Client: My target is the Asp23/Gls24 family envelope stress response protein from Corynebacterium lizhenjunii: MRLSPETAHLVRDAVLSVPGVAELHGGSFGEVALLFPGQRVTGLRPVSARDDSHLEVHVTVAFDPTGGSQAPNLQELAADVQRAAAQACPELERVDVIIADLKETS

My starting nanobody, numbered sequentially along the chain, is: QVQLVESGGGLVQAGGSLRLSCAASGIVSSIKFIGWYRQAPGKERELVAGIFIRSGNIYYADSVKGRFTISRDNAKNTVYLQMNSLKPEDTAVYYCAALALDYNLQEYWGQGTQVTVSS

Predicted structure:
Amino acid sequence: MRLSPETAHLVRDAVLSVPGVAELHGGSFGEVALLFPGQRVTGLRPVSARDDSHLEVHVTVAFDPTGGSQAPNLQELAADVQRAAAQACPELERVDVIIADLKETS
Amino acid sequence: QVQLVESGGGLVQAGGSLRLSCAASGIVSSIKFIGWYRQAPGKERELVAGIFIRSGNIYYADSVKGRFTISRDNAKNTVYLQMNSLKPEDTAVYYCAALALDYNLQEYWGQGTQVTVSS
């Protein structure tokens, strides 16, 4: 299975809409992306070079300590991102969420 | 990997003071946030005070502002919570916790230290 550019953008937009996601994360060197002729989608990386159905999604979590008395729920965030990606692309068989950074929000 | 060990809890009379210590070890350079949480019996765990490592910004819960001070000693990899003017409602298990990046952002927790404030 291969993701189209259109579907990859739908997955990205769905992930960005999850509460607690500040941004998609492109890795320390920009190496985490889906590449297409003339464009790229940051933060999405297939585990296999031959099949896009097992997808890594890299995100930055937002942390606002004044928004409550609790730390960010990382497990809940990862589950919400998995669900959003799967809803945007039902052909995905597995979504692994990598929370690659923390962004303090005021 | 990060390990956190709390110390300094105990029994104190209202109006008294305690200083909690949290010794961090392992890959301490990976820590993005470190702070103190507390949980009283039958209540949800709450963030008391914390430090965002990159910015140096400090957060305090409203219930402890002006009474508690968080600080760190980078040479010892230790975070402190100075608790002054203690009240019976400060009675809780206090946990040191960190968010640290080791491939994936992870939560690391200490074992907790009991603070009991008698009237």
């Amino acid at each position: 299975m291969r993701l189209s550019p259109e579907t990859a953008h739908l997955v990205r937009d769905a992930v960005l809409s999850v509460p607690g996601v500040a941004e998609l994360h492109g890795g320390s060197f920009g190496e985490v992306a889906l590449l297409f002729p003339g464009q790229r989608v940051t933060g999405l990386r297939p585990v296999s070079a031959r099949d896009d159905s097992h997808l890594e999604v890299h995100v930055t979590v937002a942390f606002d300590p004044t928004g409550g008395s609790q730390a960010p729920n990382l497990q809940e965030l990862a589950a919400d991102v998995q669900r959003a990606a799967a809803q945007a692309c039902p052909e995905l068989e597995r979504v692994d969420v990598i929370i690659a950074d923390l962004k303090e929000t005021s | 990997q990060v390990q956190l060990v709390e110390s300094g809890g105990g029994l104190v009379q209202a109006g008294g003071s305690l200083r909690l210590s949290c010794a961090a070890s392992g890959i301490v350079s990976s820590i993005k946030f470190i702070g103190w949480y507390r949980q009283a019996p039958g209540k949800e765990r709450e963030l008391v005070a914390g430090i965002f490592i990159r910015s140096g910004n400090i957060y305090y819960a409203d219930s402890v502002k002006g009474r508690f001070t968080i600080s760190r000693d980078n040479a010892k990899n230790t975070v402190y919570l100075q608790m002054n003017s203690l009240k019976p409602e400060d009675t809780a298990v206090y946990y040191c916790a960190a968010l640290a990046l080791d491939y994936n952002l992870q939560e690391y927790w200490g074992q907790g230290t009991q603070v009991t404030v008698s009237s």

Consultant: The structures and binding effects here are all computed, and only experiments could confirm them.

Client: What does Y59L do? The binder's Tyr59, in CDR2, rests against the target's loop residues Pro65 and Thr66.

Consultant: It gives a poorer predicted binder, so the start remains the incumbent, our running best. Leu59 reaches Pro65 but not Thr66, the pose shifts, and hydrogen bonds to the target's Glu104 and Ile99 are lost. A broad ring probably covers this loop better.

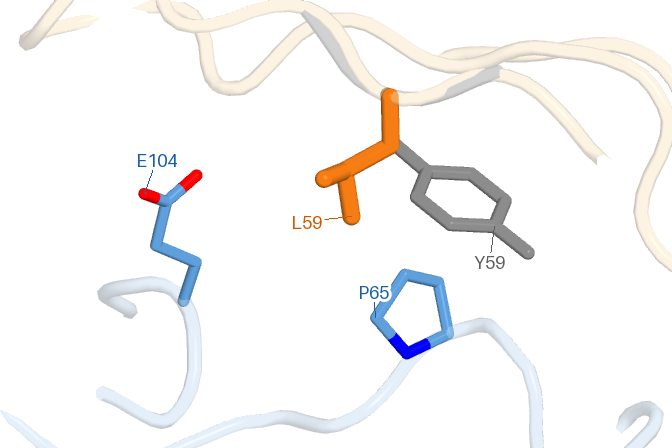
Y59L beside target Pro65 and Glu104, with the old binder overlaid on the new pose; old side chains are gray, new ones orange and target residues blue. These views use one predicted model apiece and draw its polar contacts as dashes; the text follows the consensus of the predictions, so the two can differ.

Client: How about F52R with Y59F? Phe52, also in CDR2, lies against the target's Phe63, Pro65 and Glu104.

Consultant: Predicted binding is sharply reduced, and no reliable pose emerges. A charged arginine may suit that largely nonpolar patch badly, but Tyr59 loses its hydroxyl too, so the blame cannot be assigned.

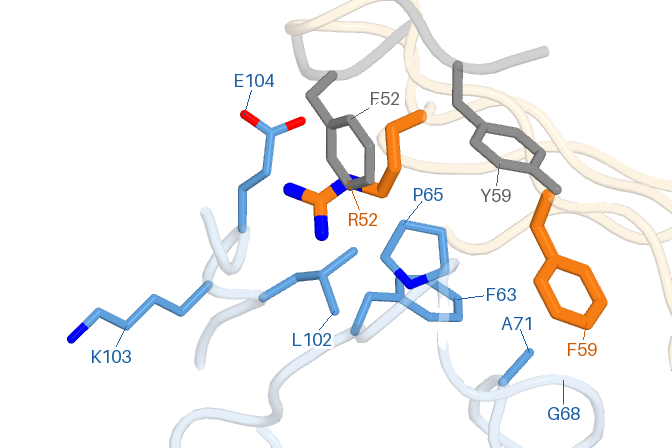
F52R and Y59F, with target residues including Phe63, Pro65 and Glu104.

Client: And S55T with Y103R? Ser55 in CDR2 hydrogen-bonds to the target's Glu104, while Tyr103 in CDR3 leans on its Ile98.

Consultant: This design is superior by the score and becomes the incumbent. Thr55 only grazes Glu104, and Arg103 brushes the target's Glu56 and Ile98. The binder's framework Leu47 now meets Pro65, and its Leu105 meets Leu102. A positive charge near Glu56 may help, though neither edit is tested alone.

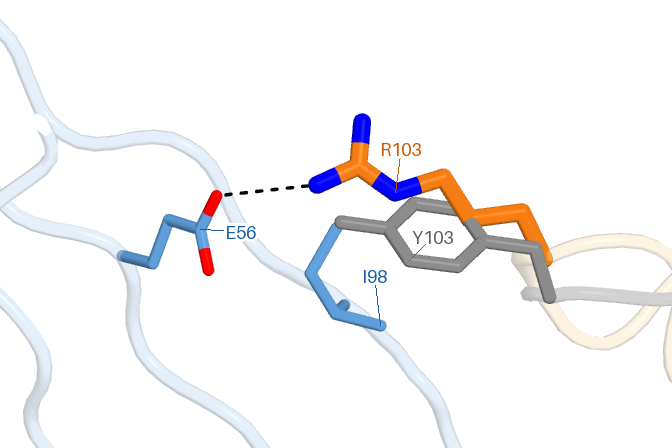
Y103R, with target Glu56 and Ile98.

Client: What happens with E107L? This CDR3 glutamate just skims the target's Ala71 and Pro72.

Consultant: A large predicted loss. Leu107 settles against the target's Ser69 and Gln70, and the pose shifts, separating binder Tyr59 from Pro65 and binder Leu101 from Ala100. The new contacts seem to come at the expense of established ones.

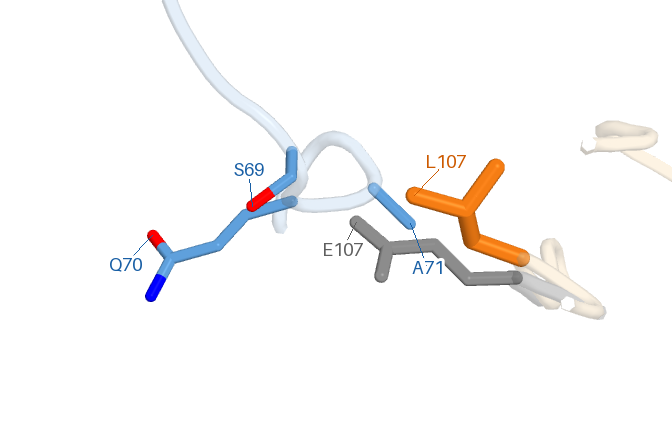
E107L near target Ser69, Gln70 and Ala71, with the old binder overlaid on the new pose.

Client: What about N104S? The binder's Asn104, in CDR3, hydrogen-bonds to the target's backbone at Val97 and Ile99 and touches Ile98 and Ile99.

Consultant: Predicted binding is improved, making this the incumbent. Ser104 gives up the Val97 bond but keeps the Ile99 bond and the Ile98 contact. Neighboring Arg103 now lies against Ile98, and it forms a salt bridge with Glu56 in this design. The smaller polar side chain may let the loop sit more snugly along the strand.

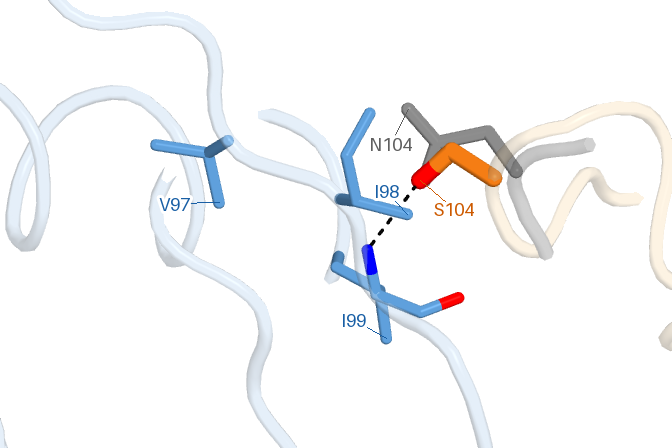
N104S, with target Val97, Ile98 and Ile99.

Client: Suppose E107L is made on this incumbent, where Glu107 lightly touches the target's Ala71 and Leu74?

Consultant: It is again far inferior by the score. Leu107 contacts Ser69, Gln70 and Ala71, the pose moves, and Arg103 loses both Glu56 and Ile98. In both backgrounds, a hydrophobic residue here appears to draw the binder out of position.

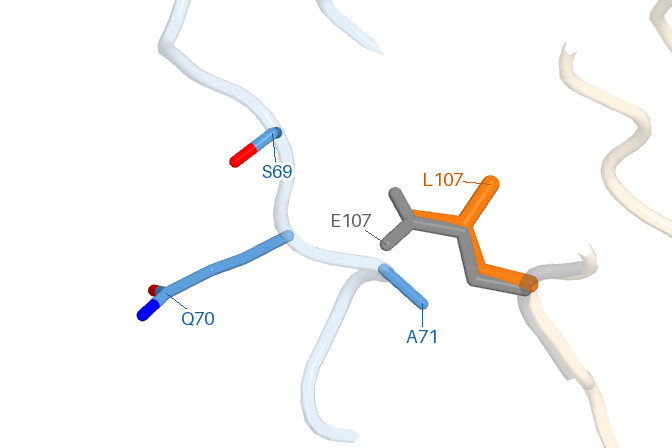
E107L in the Ser104 background near target Ser69, Gln70 and Ala71, with the old binder overlaid on the new pose.

Client: What of K32A, in CDR1? Lys32 sits against the target's Leu102.

Consultant: The result is a much poorer predicted binder. Ala32 still touches Leu102, and binder Arg54 gains a salt bridge with Asp101, but Arg103 loses Glu56 and both it and Ser104 lose Ile98. Lysine's length or charge may help position the binder, although the local contacts don't explain these distant changes.

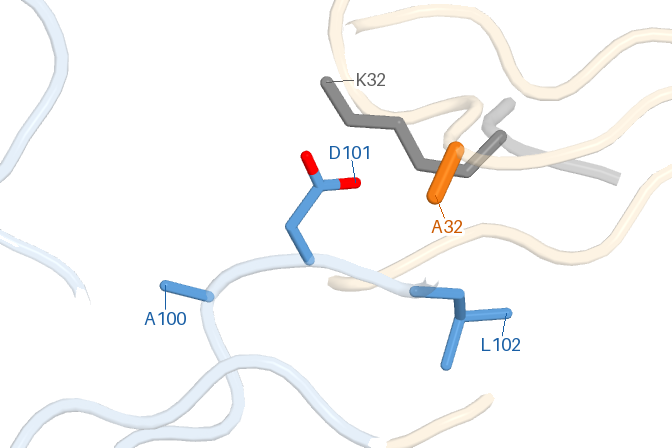
K32A, with target Ala100, Asp101 and Leu102.

Client: And F52Y? The incumbent's Phe52 is surrounded by the target's Phe63, Pro65, Leu102 and Glu104.

Consultant: Predicted binding falls steeply, and the binder cannot be placed with confidence. The only addition is a hydroxyl, which suggests this site lacks either room or a hydrogen-bond partner for it.

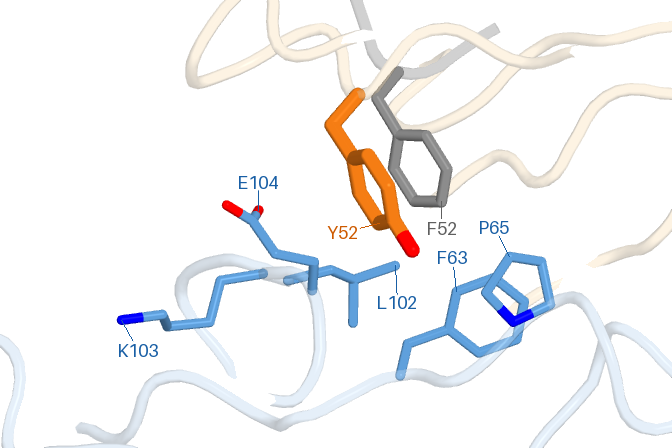
F52Y, with target residues including Phe63, Pro65, Leu102 and Glu104.

Client: How do L101I and S104I fare together? In CDR3, Leu101 touches the target's Ala100, and Ser104 holds Ile98 and the Ile99 backbone.

Consultant: They bring a large predicted loss. Ile101 keeps Ala100 and adds Asp101, but Ile104 makes no lasting contact, and Arg103 lets go of Glu56 and Ile98. Isoleucine cannot supply serine's side-chain hydrogen bond, a plausible cause that the pairing leaves unproven.

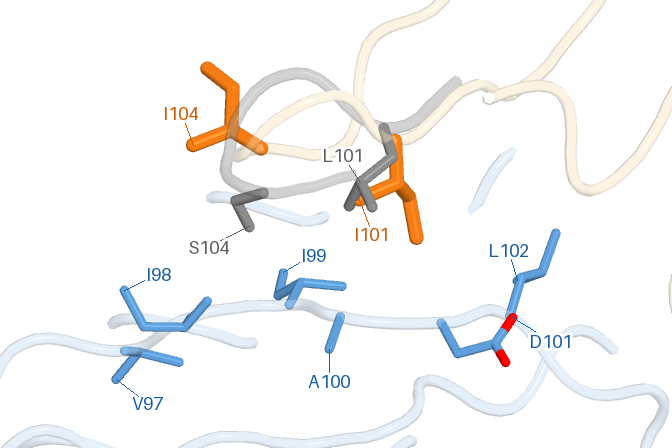
L101I and S104I, with the target stretch from Val97 to Leu102.

Client: What about L99I with S104V? Leu99, in CDR3, nestles against the target's Phe63 and Leu102, and Ser104 has its Ile99 bond.

Consultant: That design is far inferior by the score. Ile99 in the binder keeps both partners and adds Ala71, whereas Val104 has no stable hold on the target and Arg103 again loses its partners. The recurring pattern points toward position 104 without clearing L99I.

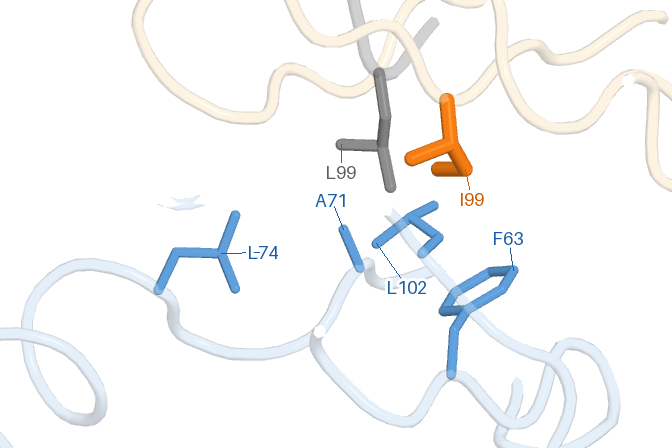
L99I, with target Phe63, Ala71, Leu74 and Leu102.

Client: What does F33L do? Phe33, in CDR1, contacts the target's Phe63.

Consultant: Predicted binding is greatly reduced. Leu33 still touches Phe63, so the contacts alone don't account for it. Perhaps an aromatic ring fits against Phe63, or supports the neighboring binder loops, in a way leucine cannot.

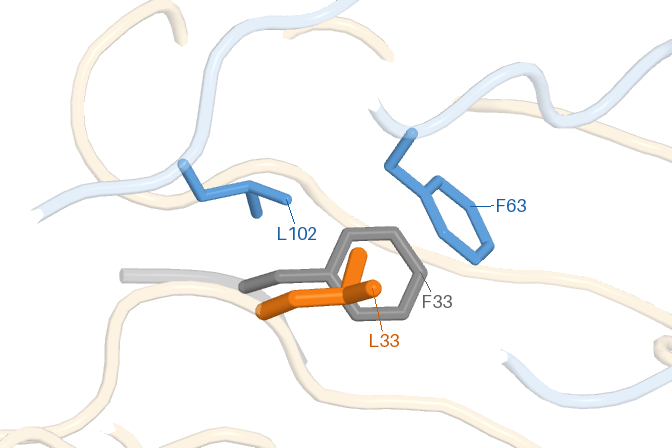
F33L, with target Phe63 and Leu102.

Client: And F33I with S104F, changing both that Phe63 partner and the serine bonded to the target's Ile99?

Consultant: The predicted loss is large. Ile33 touches Phe63 and Leu102, but Phe104 finds no steady partner. Binder Lys32 loses Leu102, Leu99 loses Phe63, and the Glu56 salt bridge goes. Either the missing ring at 33 or the bulk at 104 could be responsible.

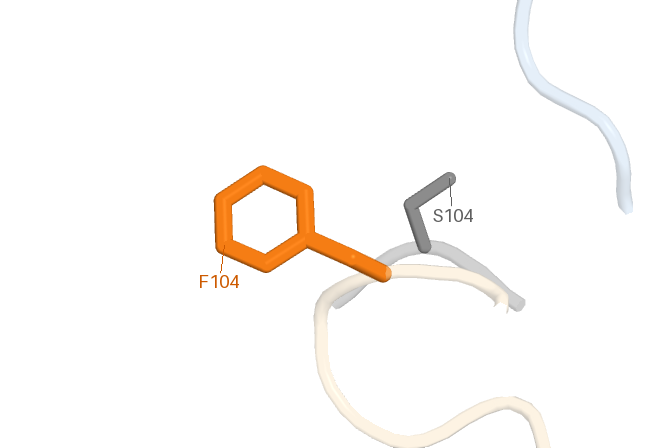
S104F, with the old binder overlaid on the new pose and no target residue near enough to draw.

Client: What if K32G removes the side chain that rests on the target's Leu102?

Consultant: It makes a far poorer predicted binder. Gly32 has no persistent target contact, and the binder adopts a different pose. Together with alanine, this suggests the long side chain matters; glycine may also loosen CDR1.

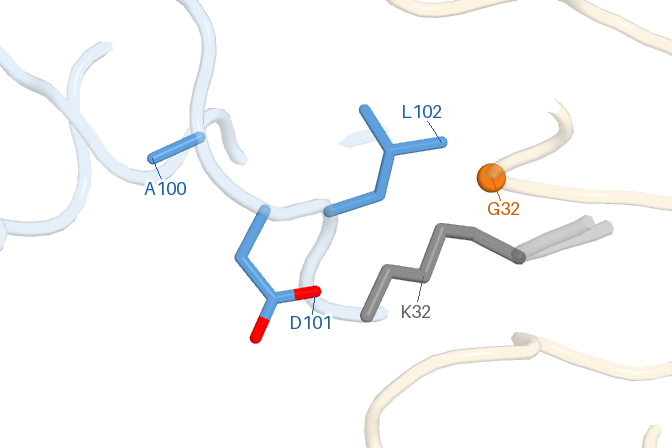
K32G, with target Ala100, Asp101 and Leu102.

Client: How about F33R with L105Y? Phe33 meets the target's Phe63, while Leu105 in CDR3 touches its Ile99 and Leu102 and makes a backbone-to-backbone hydrogen bond with Ile99.

Consultant: Predicted binding drops heavily, with no dependable pose to inspect. The edits bring a charge and a bulky polar ring to hydrophobic sites, and either might disrupt them.

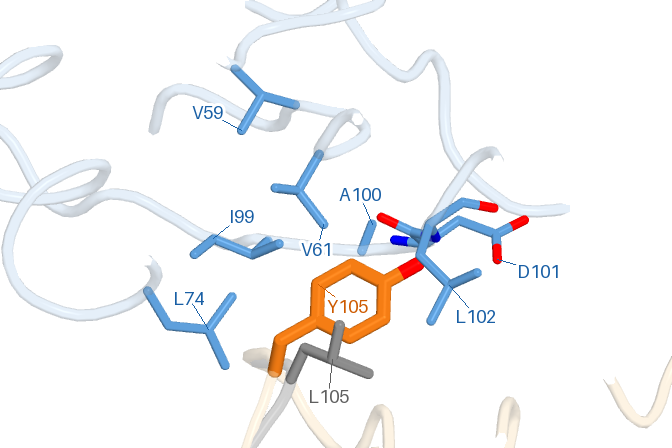
L105Y overlaid on the earlier design's pose, with target residues including Val61, Leu74, Ile99 and Leu102.

Client: And S104D with L105F? Both original residues hydrogen-bond to the target's Ile99 backbone.

Consultant: By the score, it is markedly inferior. Asp104 only brushes Leu74, and Phe105 contacts Val61, Pro72, Leu74 and Leu102 in a shifted pose. Both Ile99 bonds disappear, as does the Glu56 salt bridge. The new hydrophobic contacts apparently cannot make up for leaving the strand.

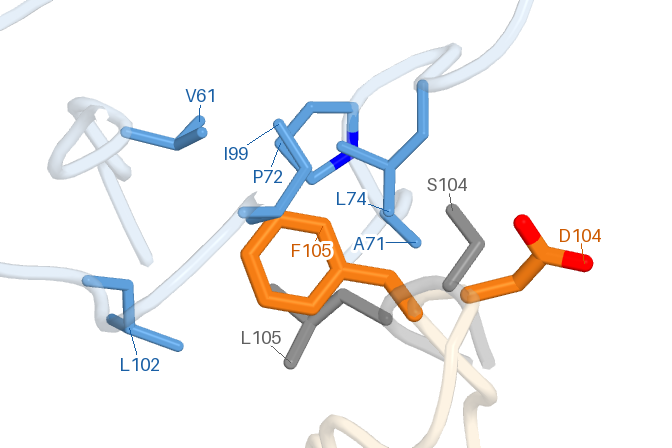
S104D and L105F, with the old binder overlaid on the new pose and target residues including Val61, Leu74, Ile99 and Leu102.

Client: What about F33I with L105S, replacing the ring against the target's Phe63 and the leucine against its Ile99 and Leu102?

Consultant: This is a large predicted loss. Ile33 reaches Phe63 and Leu102, but Ser105 merely skims Leu74 and lacks the Ile99 backbone bond. Binder Phe52 and Leu99 both lose Phe63. Shrinking the two side chains probably leaves the hydrophobic center underfilled, though their separate effects are unknown.

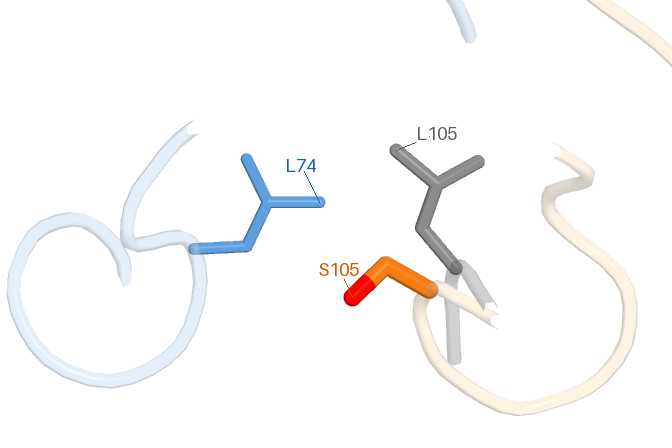
L105S near target Leu74, with the old binder overlaid on the new pose.

Client: Which design is best overall?

Consultant: The one carrying S55T, Y103R and N104S, a better predicted binder than the start, with a confidently modelled interface: QVQLVESGGGLVQAGGSLRLSCAASGIVSSIKFIGWYRQAPGKERELVAGIFIRTGNIYYADSVKGRFTISRDNAKNTVYLQMNSLKPEDTAVYYCAALALDRSLQEYWGQGTQVTVSS

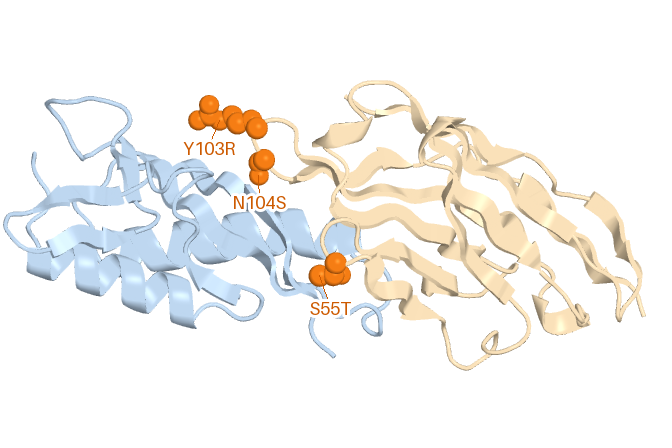
The final complex, with the target pale blue, the binder pale orange and the side chains that differ from the start as orange spheres.

Client: So what does this target want from a binder?

Consultant: The predictions favor hydrophobic cover for its Phe63, Pro65 and Leu102: phenylalanines at binder positions 33 and 52, supported by Leu47, Leu99 and the long side chain of Lys32. Binder Tyr59 spans Pro65 and Thr66, and Asn57 hydrogen-bonds to Glu104.

Along the target's Ile98 to Ala100 strand, they favor a small hydrogen-bonding serine at binder position 104, Leu105 pairing backbones with Ile99, and Leu101 against Ala100, with Arg103 reaching Glu56.

They disfavor shortening Lys32, adding a hydroxyl to Phe52, and placing leucine at 33, 59 or 107. Hydrophobic or acidic residues at 104 and replacements for Leu105 also look unfavorable, though that evidence comes only from paired edits.